# Refining a nanobody against an EVE domain protein

The target was an EVE domain-containing protein from Priestia, possibly a single domain of it: MHYIYIINDFLVTDQDKIKAEEIVKILLNKKIWVYTPSTPNLKKMQPEDKVVVYMAGEKRKKFVGYFEIAEDINKHNFNGNTEEEEYIFNLFPLAASIKNIQLFETPIYIKDIKNDLEFIKDKKNYGVFLRSSVRAVSEKDFERILIHTN

The starting binder was a nanobody: QVQLQESGGGLVQAGGSLRLSCAASGRTDDIKMMGWFRQAPGKEREFVAAINLDDNITYDADSVKGRFAISRDNAKNTVYLQMNSLKPEDTAVYYCAAVVVVPVGGQNRLRRYWGQGTQVTVSS

Co-folded model of the target and the binder:
Amino acid sequence: MHYIYIINDFLVTDQDKIKAEEIVKILLNKKIWVYTPSTPNLKKMQPEDKVVVYMAGEKRKKFVGYFEIAEDINKHNFNGNTEEEEYIFNLFPLAASIKNIQLFETPIYIKDIKNDLEFIKDKKNYGVFLRSSVRAVSEKDFERILIHTN
Amino acid sequence: QVQLQESGGGLVQAGGSLRLSCAASGRTDDIKMMGWFRQAPGKEREFVAAINLDDNITYDADSVKGRFAISRDNAKNTVYLQMNSLKPEDTAVYYCAAVVVVPVGGQNRLRRYWGQGTQVTVSS
């Protein structure tokens, strides 16, 4: 199966946040990905499923890379080495190792590819289709994301 | 460093056929995907077709489904776009694209390369 993981900044307080870029960097460096019990499609995701990472937010709206899920998603007891890591692991109590990590040297902006994606059924209001934290997509749309460049 | 060279464009009557070729050269061992995009005047570049070189599975845009077919040479690193039942709306510059896995330190990166394009003109 194929999924998009949509990530945005995490608000720590009303005045403090962890940027999506830092969260992605931490998770990819540790070769894990994290989830909550309320994550959409949580029970459907399995080892070998492919995930492309989308960064939401006003100045991002871009795909940045992909990975494969390497094991079943389960509770973790990870400890962070920094305050940011501890916050992430406390907010997201579920995790799985990831493999076959591939970063895009140039991000793929949704505005540049939306017309070619079938799951974007309204090309003017495309953001509606990227609001969930995890969305299932067809293999066709997944591969269309991978081949697109600017 | 991958270089892509398109060929096979030209002028054709509506209802006709053309076959585009794209040859990849340079560091081609790690090409993951190859495909075709097109751009008509005043329009955004749009996806046409792609092939995954690991499993040879192909993907088409709905606008060309049943009319265009992407394939590869079994000798590797050349892909073809067979275009049948051409319409004036297919008039565009057609670009070959490749996605290459490039190892950088301990991380794999996906790098994209484009050809220079070949003009396809379909007259009514």
């Amino acid at each position: 199966m194929h999924y998009i993981y949509i990530i945005n900044d995490f608000l720590v307080t009303d005045q403090d946040k962890i940027k999506a870029e830092e969260i992605v960097k931490i998770l990819l460096n540790k070769k894990i990905w994290v989830y909550t019990p309320s994550t959409p499609n949580l029970k459907k995701m399995q080892p070998e499923d492919k995930v492309v990472v989308y960064m939401a937010g006003e100045k991002r709206k871009k795909f940045v890379g992909y990975f494969e899920i390497a094991e079943d998603i389960n509770k973790h007891n990870f400890n962070g080495n920094t305050e940011e890591e501890e916050y992430i692991f406390n907010l997201f109590p579920l995790a799985a190792s990831i493999k076959n990590i591939q970063l895009f040297e140039t991000p793929i902006y949704i505005k540049d590819i939306k017309n070619d994606l079938e799951f974007i059924k309204d090309k003017k209001n495309y953001g509606v289709f990227l609001r969930s934290s995890v969305r299932a997509v067809s293999e066709k749309d997944f591969e269309r994301i991978l081949i697109h460049t600017n | 460093q991958v270089q892509l060279q398109e060929s096979g464009g030209g002028l054709v009557q509506a209802g006709g056929s053309l076959r585009l070729s794209c040859a990849a050269s340079g560091r081609t061992d790690d090409i993951k995907m190859m495909g075709w995009f097109r751009q008509a005047p005043g329009k955004e570049r749009e996806f046409v077709a792609a092939i995954n070189l690991d499993d040879n599975i192909t993907y088409d845009a709905d606008s060309v489904k049943g009319r265009f077919a992407i394939s590869r040479d079994n000798a590797k690193n050349t892909v073809y776009l067979q275009m049948n039942s051409l319409k004036p709306e297919d008039t565009a510059v057609y670009y070959c694209a490749a996605v290459v896995v490039v190892p950088v330190g301990g991380q794999n990166r996906l790098r994209r390369y484009w050809g220079q394009g070949t003009q396809v003109t379909v007259s009514s």

All structures and outcomes described here were computed rather than measured, and may be mistaken. Residues are numbered sequentially along each chain, without an antibody scheme.

The site had two main parts. A target helix presented charged Glu139, Lys140, Glu143 and Arg144, followed by Leu146, Ile147 and His148, mostly to the nanobody's framework and its first two binding loops, CDR1 and CDR2. The third loop, CDR3, lay along a target strand, Gln102 to Phe104, and reached the adjoining Glu105 and the target's C-terminal tail.

## Trial 1: Positions 35 and 111

Leucine in place of Gly35 in CDR1, with asparagine in place of Arg111 in CDR3, was predicted to impair binding. Gly35 had grazed target Ile147, and Arg111 had formed a salt bridge with target Glu105. The variant could not be placed reliably, so crowding and loss of the charge pair were only possible explanations. The starting sequence remained the working design.

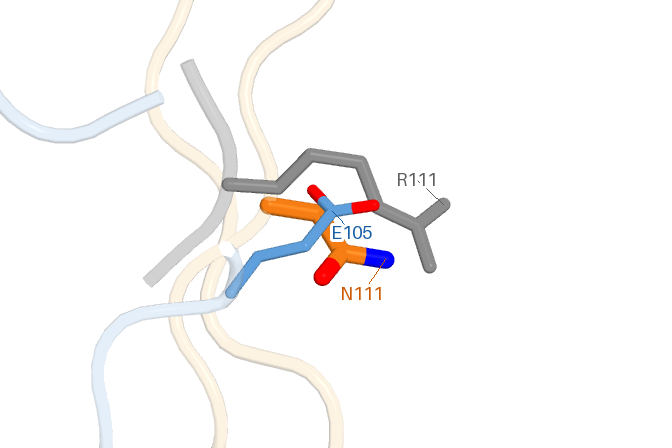
Asparagine (orange) in place of Arg111 (gray), with target Glu105 (blue). The close-ups each come from a single predicted structure, whose polar contacts are dashed; some don't hold up in repeat predictions, and the text doesn't count them.

## Trial 2: Position 109

With tyrosine in place of Arg109 in CDR3, predicted affinity was higher. Both side chains rested against target Leu103 and Glu105, but an aromatic ring may have covered the nonpolar leucine better. The binder's Leu110 also gained contact with target Thr149. Tyr109 entered the working design.

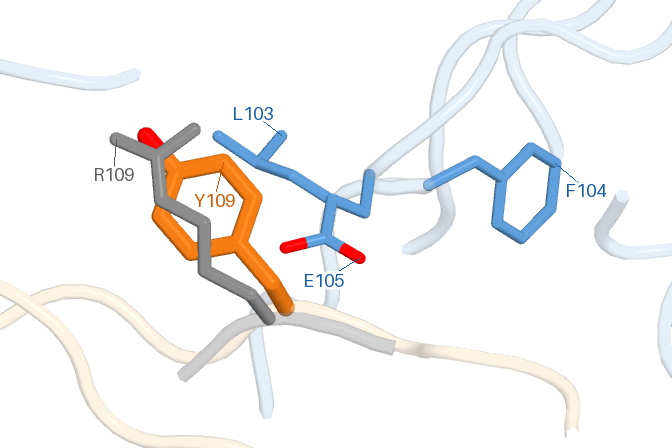
Tyrosine in place of Arg109, with target Leu103, Phe104 and Glu105.

## Trial 3: Positions 33 and 110

Leucine in place of Met33 in CDR1 and phenylalanine in place of Leu110 in CDR3 sent computed binding sharply down. Met33 had touched target Glu143 and Ile147, while Leu110 had nestled among target Gln102, Phe104 and Thr149. A ring may have been too bulky there, but no dependable complex emerged to show it. Neither replacement was kept.

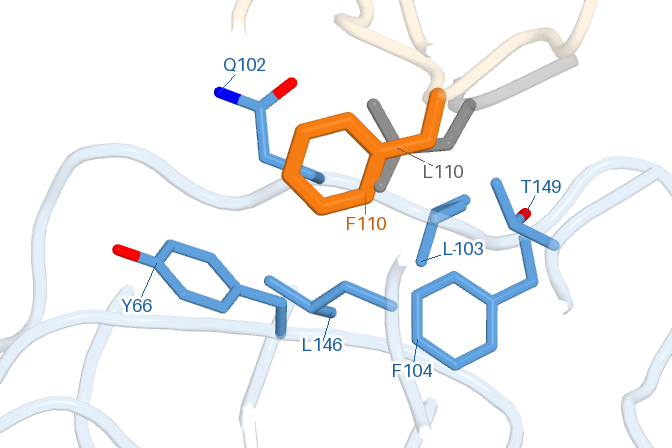
Phenylalanine in place of Leu110, with target residues including Gln102, Phe104 and Thr149.

## Trial 4: Position 57

Asparagine in place of Ile57 in CDR2 was predicted to be harmless, though no help. Either residue only brushed target Glu139, which probably explained why exchanging a nonpolar side chain for a polar one mattered so little. The working design retained isoleucine.

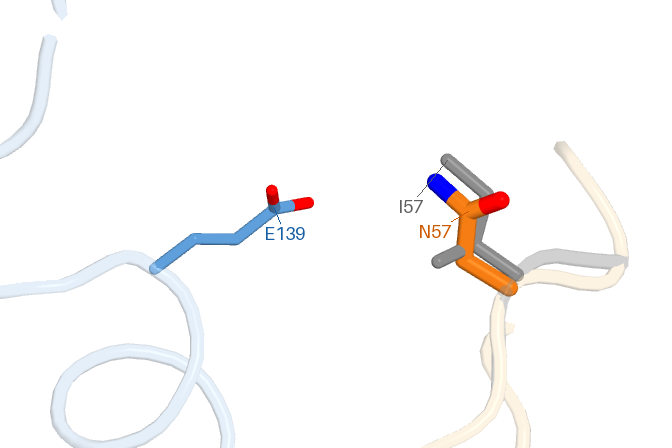
Asparagine in place of Ile57, with target Glu139.

## Trial 5: Positions 34 and 111

With tryptophan in place of Met34 in CDR1 and lysine in place of Arg111, predicted affinity was far lower. Met34 had scarcely reached target Ile147, so the large indole may have disturbed the nanobody itself. Lysine preserved the charge that paired with target Glu105, but with less reach. Without a trustworthy structure the cause stayed open, and both were discarded.

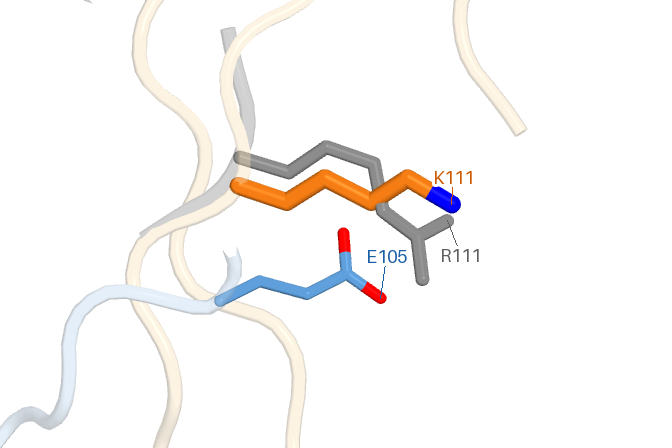
Lysine in place of Arg111, with target Glu105.

## Trial 6: Position 59

Asparagine in place of Tyr59 in CDR2 was predicted to improve binding. Tyrosine had lain against target Glu139 and Glu143, hydrogen bonding to the former. Asparagine instead bonded to target Arg144 and the backbone of target Lys140, and the binder's Asn52 gained a hydrogen bond to target Glu143.

The smaller amide apparently let the loop settle against the helix, although the binder's Asp55 now approached the like charge of target Glu139. Asn59 was carried forward.

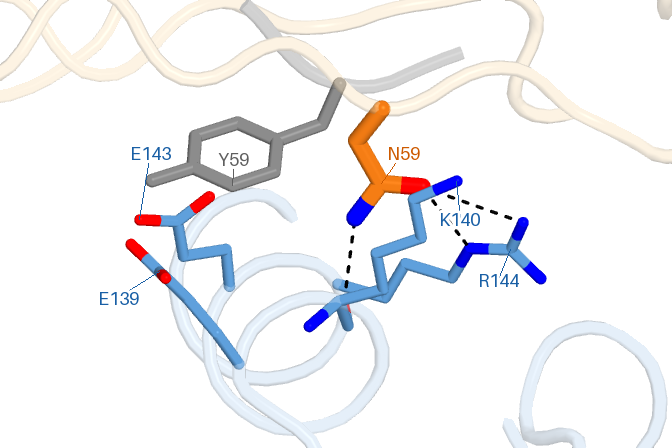
Asparagine in place of Tyr59, with target Glu139, Lys140, Glu143 and Arg144.

## Trial 7: Position 110

Glycine in place of Leu110 was predicted to be very harmful. Leucine had filled the space among target Gln102, Phe104 and Thr149 while its backbone paired with those of target Leu103 and Glu105. Glycine gave no reliable binding arrangement, probably because it emptied that space and loosened the paired backbone. Leucine stayed.

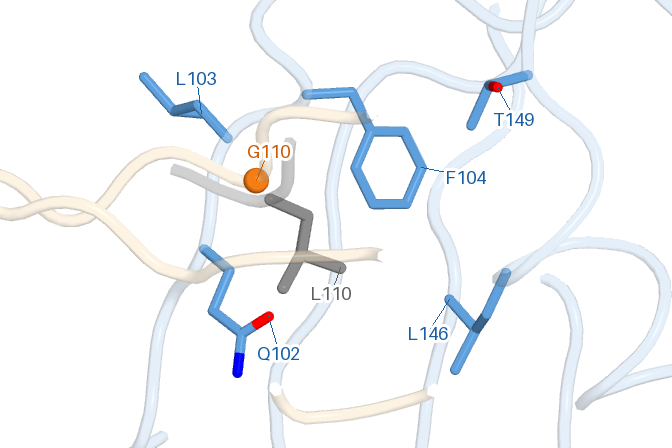
Glycine in place of Leu110, with target Gln102, Leu103, Phe104, Leu146 and Thr149.

## Trial 8: Position 107

With tyrosine in place of Gln107 in CDR3, computed binding went down. Tyrosine preserved the contact with target Leu103 and added a hydrogen bond to target Asn29. However, the binder's Asn52 and Val101 lost their packing against target Glu143 and Gln102, respectively. Those losses may have outweighed the new bond, and Gln107 was retained.

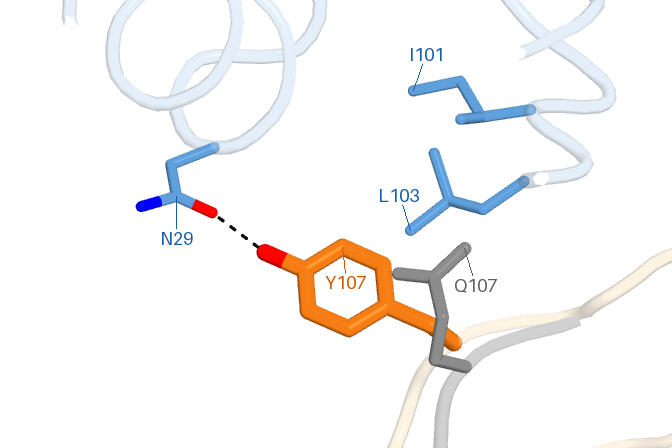
Tyrosine in place of Gln107, with target Asn29, Ile101 and Leu103.

## Trial 9: Position 33

Asparagine in place of Met33 lowered predicted affinity. Methionine had spanned target Glu143, Leu146 and Ile147, whereas asparagine offered only a hydrogen bond to that glutamate. The binder's Val101 and Asn108 also lost their packing against target Gln102. A polar bond seemed a poor exchange for covering the helix's hydrophobic patch, and the replacement was dropped.

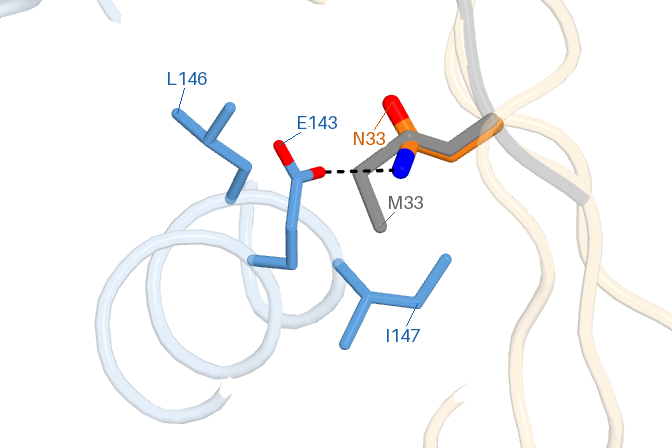
Asparagine in place of Met33, with target Glu143, Leu146 and Ile147.

## Trial 10: Positions 55 and 101

Threonine in place of Asp55 in CDR2, together with tyrosine in place of Val101 in CDR3, was predicted to impair binding severely. Removing a negative charge near target Glu139 and Glu143 should have eased repulsion, so suspicion fell on the large ring where valine had met target Gln102. No credible complex was available to check this, and neither replacement survived.

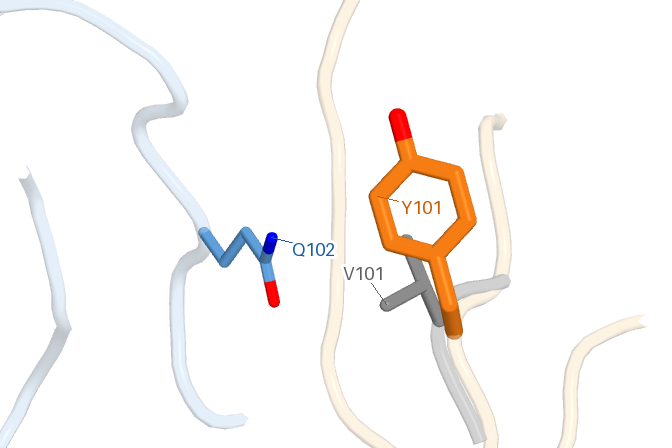
Tyrosine in place of Val101, with target Gln102.

## Trial 11: Position 112

Isoleucine in place of Arg112 in CDR3 was predicted to be harmful. Arginine had lain along target His148, Thr149 and Asn150 and hydrogen bonded to the target backbone at Ile147 and Thr149. Isoleucine still touched target Thr149 and Asn150 but made no such bonds. The end of a helix exposes carbonyl oxygens, which probably suited a positively charged donor. Arg112 remained.

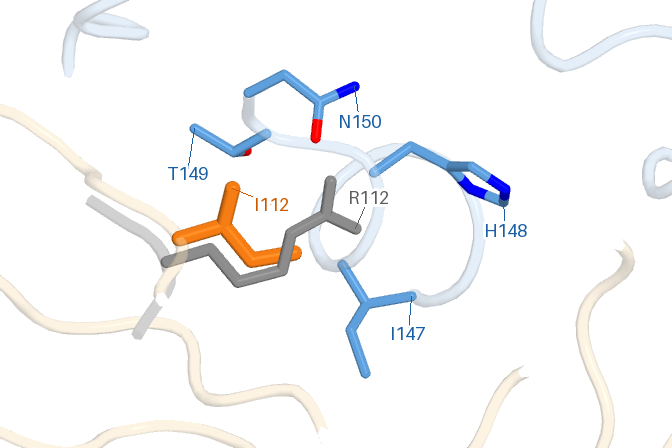
Isoleucine in place of Arg112, with target Ile147, His148, Thr149 and Asn150.

## Trial 12: Position 32

With arginine in place of Lys32 in CDR1, computed binding went up. In the working design, lysine had simply leaned on target Tyr66. Arginine held that contact and hydrogen bonded to target Tyr66 and Gln102, suggesting that its broad guanidinium group made better use of the same charge. The binder's Arg112 also gained a hydrogen bond to target Asn150. Arg32 was adopted.

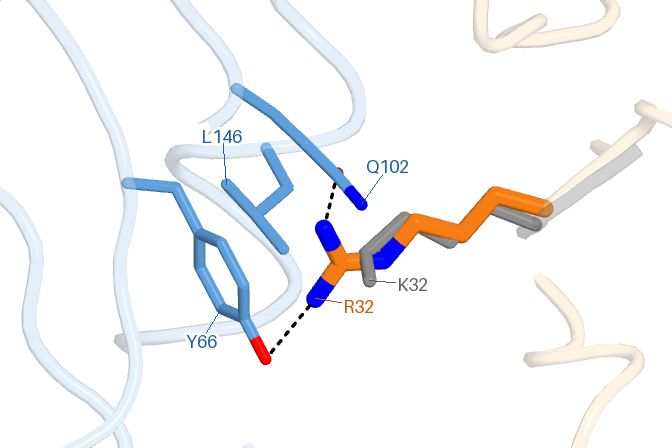
Arginine in place of Lys32, with target Tyr66, Gln102 and Leu146.

## Trial 13: Positions 33 and 59

Aspartate in place of Met33 and tryptophan in place of Asn59 left predicted affinity much lower. No convincing complex was found, but either could have been responsible. Aspartate would have brought a negative charge to target Glu143 and the hydrophobic patch, while tryptophan would have put bulk where a small amide had bonded to target Lys140 and Arg144. Both were rejected.

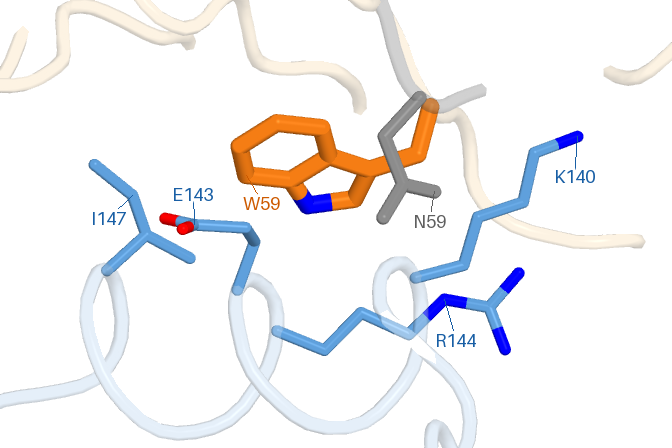
Tryptophan in place of Asn59, with target Lys140, Glu143, Arg144 and Ile147.

## Trial 14: Positions 33 and 57

Leucine in place of Met33, combined with asparagine in place of Ile57, was predicted to be helpful. Leucine covered target Glu143, Leu146 and Ile147 as methionine had, and asparagine added a hydrogen bond to the existing contact with target Glu139. Both joined the working design.

Asn57 alone had been neutral in trial 4, but that was before nearby position 59 changed, so the credit could not be cleanly assigned. The tolerance of Leu33 did make Phe110 the likelier culprit in trial 3.

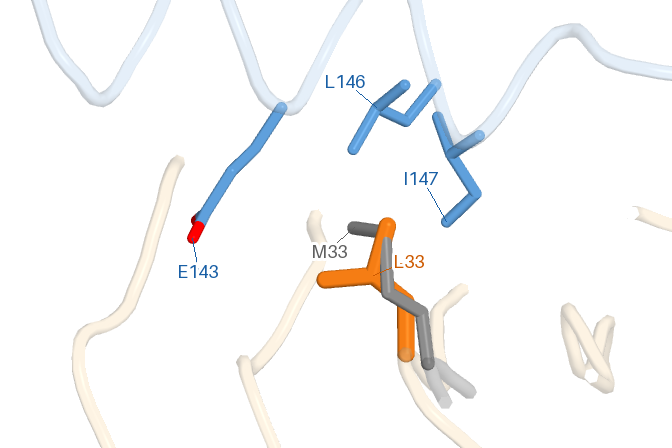
Leucine in place of Met33, with target Glu143, Leu146 and Ile147.

## Trial 15: Positions 55, 57 and 104

Asparagine in place of Asp55, glycine in place of Asn57 and isoleucine in place of Val104 together raised predicted affinity. Asn55 turned a like-charge encounter with target Glu139 into a hydrogen bond, while Gly57 gave up contact with that glutamate. In CDR3, Ile104 just reached target Glu105, where valine had made no lasting contact. Relief of repulsion was a plausible but unisolated cause, and all three were kept.

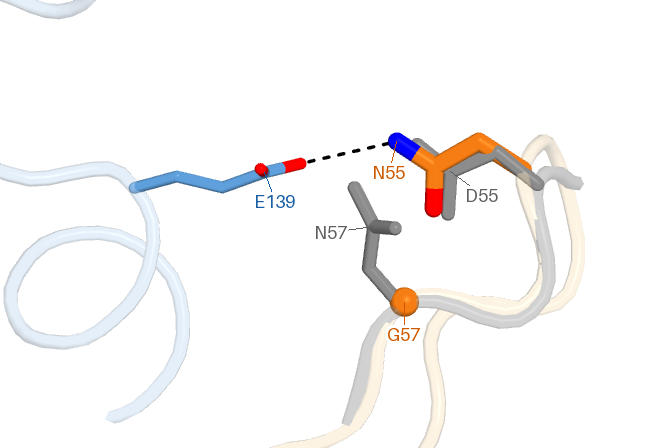
Asparagine in place of Asp55 and glycine in place of Asn57, with target Glu139.

## Trial 16: Positions 59, 109 and 112

With lysine in place of Asn59, arginine in place of Tyr109 and threonine in place of Arg112, computed binding fell steeply. The variant had no dependable placement, but each replacement carried a risk. Lysine would have faced positive target Lys140 and Arg144, arginine reversed trial 2, and threonine was probably too short to bond to the target backbone at Ile147 and Thr149. None was retained.

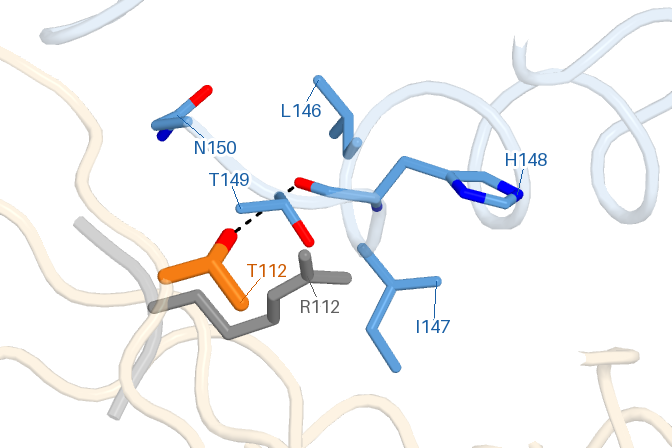
Threonine in place of Arg112, with target Leu146 through Asn150.

## Trial 17: Position 110

Proline in place of Leu110 was predicted to impair binding greatly. Proline still touched target Gln102, Phe104 and Thr149, but it has no backbone NH, and the main-chain hydrogen bond to target Leu103 disappeared. The binder's Arg32 also lost its hold on target Tyr66. Nonpolar contact alone thus seemed insufficient here, and the working design was unchanged.

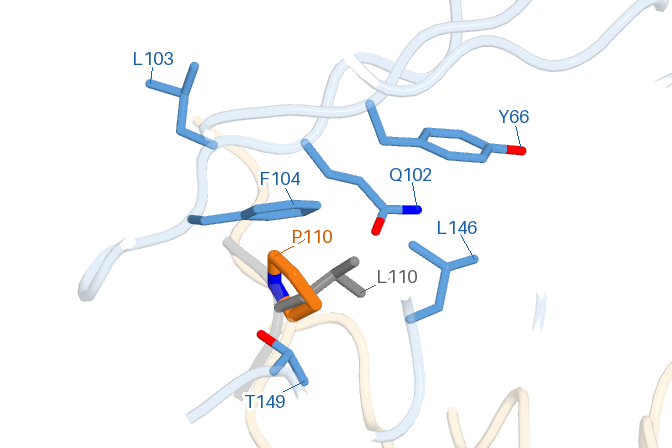
Proline in place of Leu110, with target residues including Tyr66, Leu103 and Phe104.

## Trial 18: Positions 33, 59 and 108

Glycine in place of Leu33, with aspartate in place of both Asn59 and Asn108, gave lower predicted affinity. Gly33 abandoned target Glu143, Leu146 and Ile147. Asp59 formed a salt bridge with target Arg144 but lost the bond to the backbone of target Lys140, while Asp108 preserved the contacts with the target strand.

The binder's Arg32 traded its hydrogen bond to target Tyr66 for a salt bridge with target Glu143. The new charge pairs may have failed to repay the lost packing, and the variant was set aside.

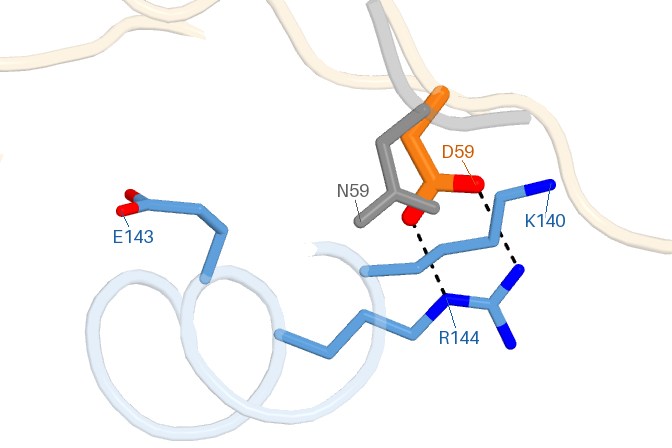
Aspartate in place of Asn59, with target Lys140, Glu143 and Arg144.

## The final design and the target's preferences

The best design came from trial 15, with a confidently modelled interface and far better predicted binding than the start. It carried Arg32, Leu33, Asn55, Gly57, Asn59, Ile104 and Tyr109.

Its sequence was: QVQLQESGGGLVQAGGSLRLSCAASGRTDDIRLMGWFRQAPGKEREFVAAINLDNNGTNDADSVKGRFAISRDNAKNTVYLQMNSLKPEDTAVYYCAAVVVVPIGGQNYLRRYWGQGTQVTVSS

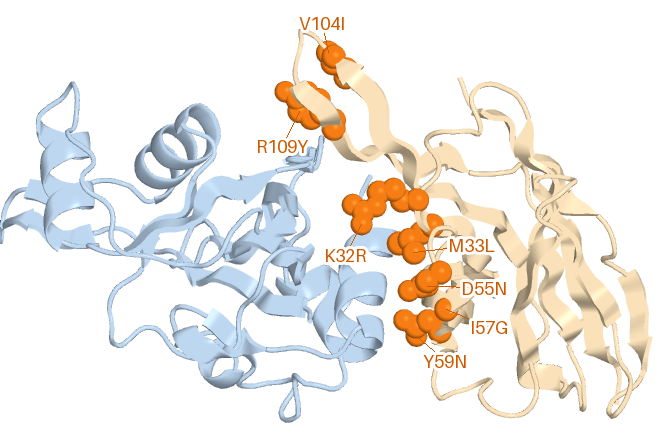
The final complex, with the target in pale blue, the binder in pale orange and side chains that differ from the start as orange spheres.

Along the target strand, the predictions favored leucine at binder position 110, supplying both nonpolar packing and backbone pairing, with tyrosine at 109 over target Leu103. They favored arginine at 32 against target Tyr66 and Gln102, and at 112 against the end of the helix. The binder's Arg111 kept its salt bridge to target Glu105, though it was never tested alone.

On the helix, they favored leucine or methionine at binder position 33 over target Leu146 and Ile147, beside the unvaried framework residues Phe37 and Phe47. The charged stretch appeared to suit small neutral amides, most clearly at binder position 59 and probably at 55, while 57 was permissive.

The predictions argued against glycine or proline at binder position 110, short polar residues at 33, tyrosine at 107 and loss of hydrogen bonding at 112. With less certainty, because the replacements came in combinations, they also discouraged added bulk at 34, 35, 101 and 110, and large or charged side chains at 59.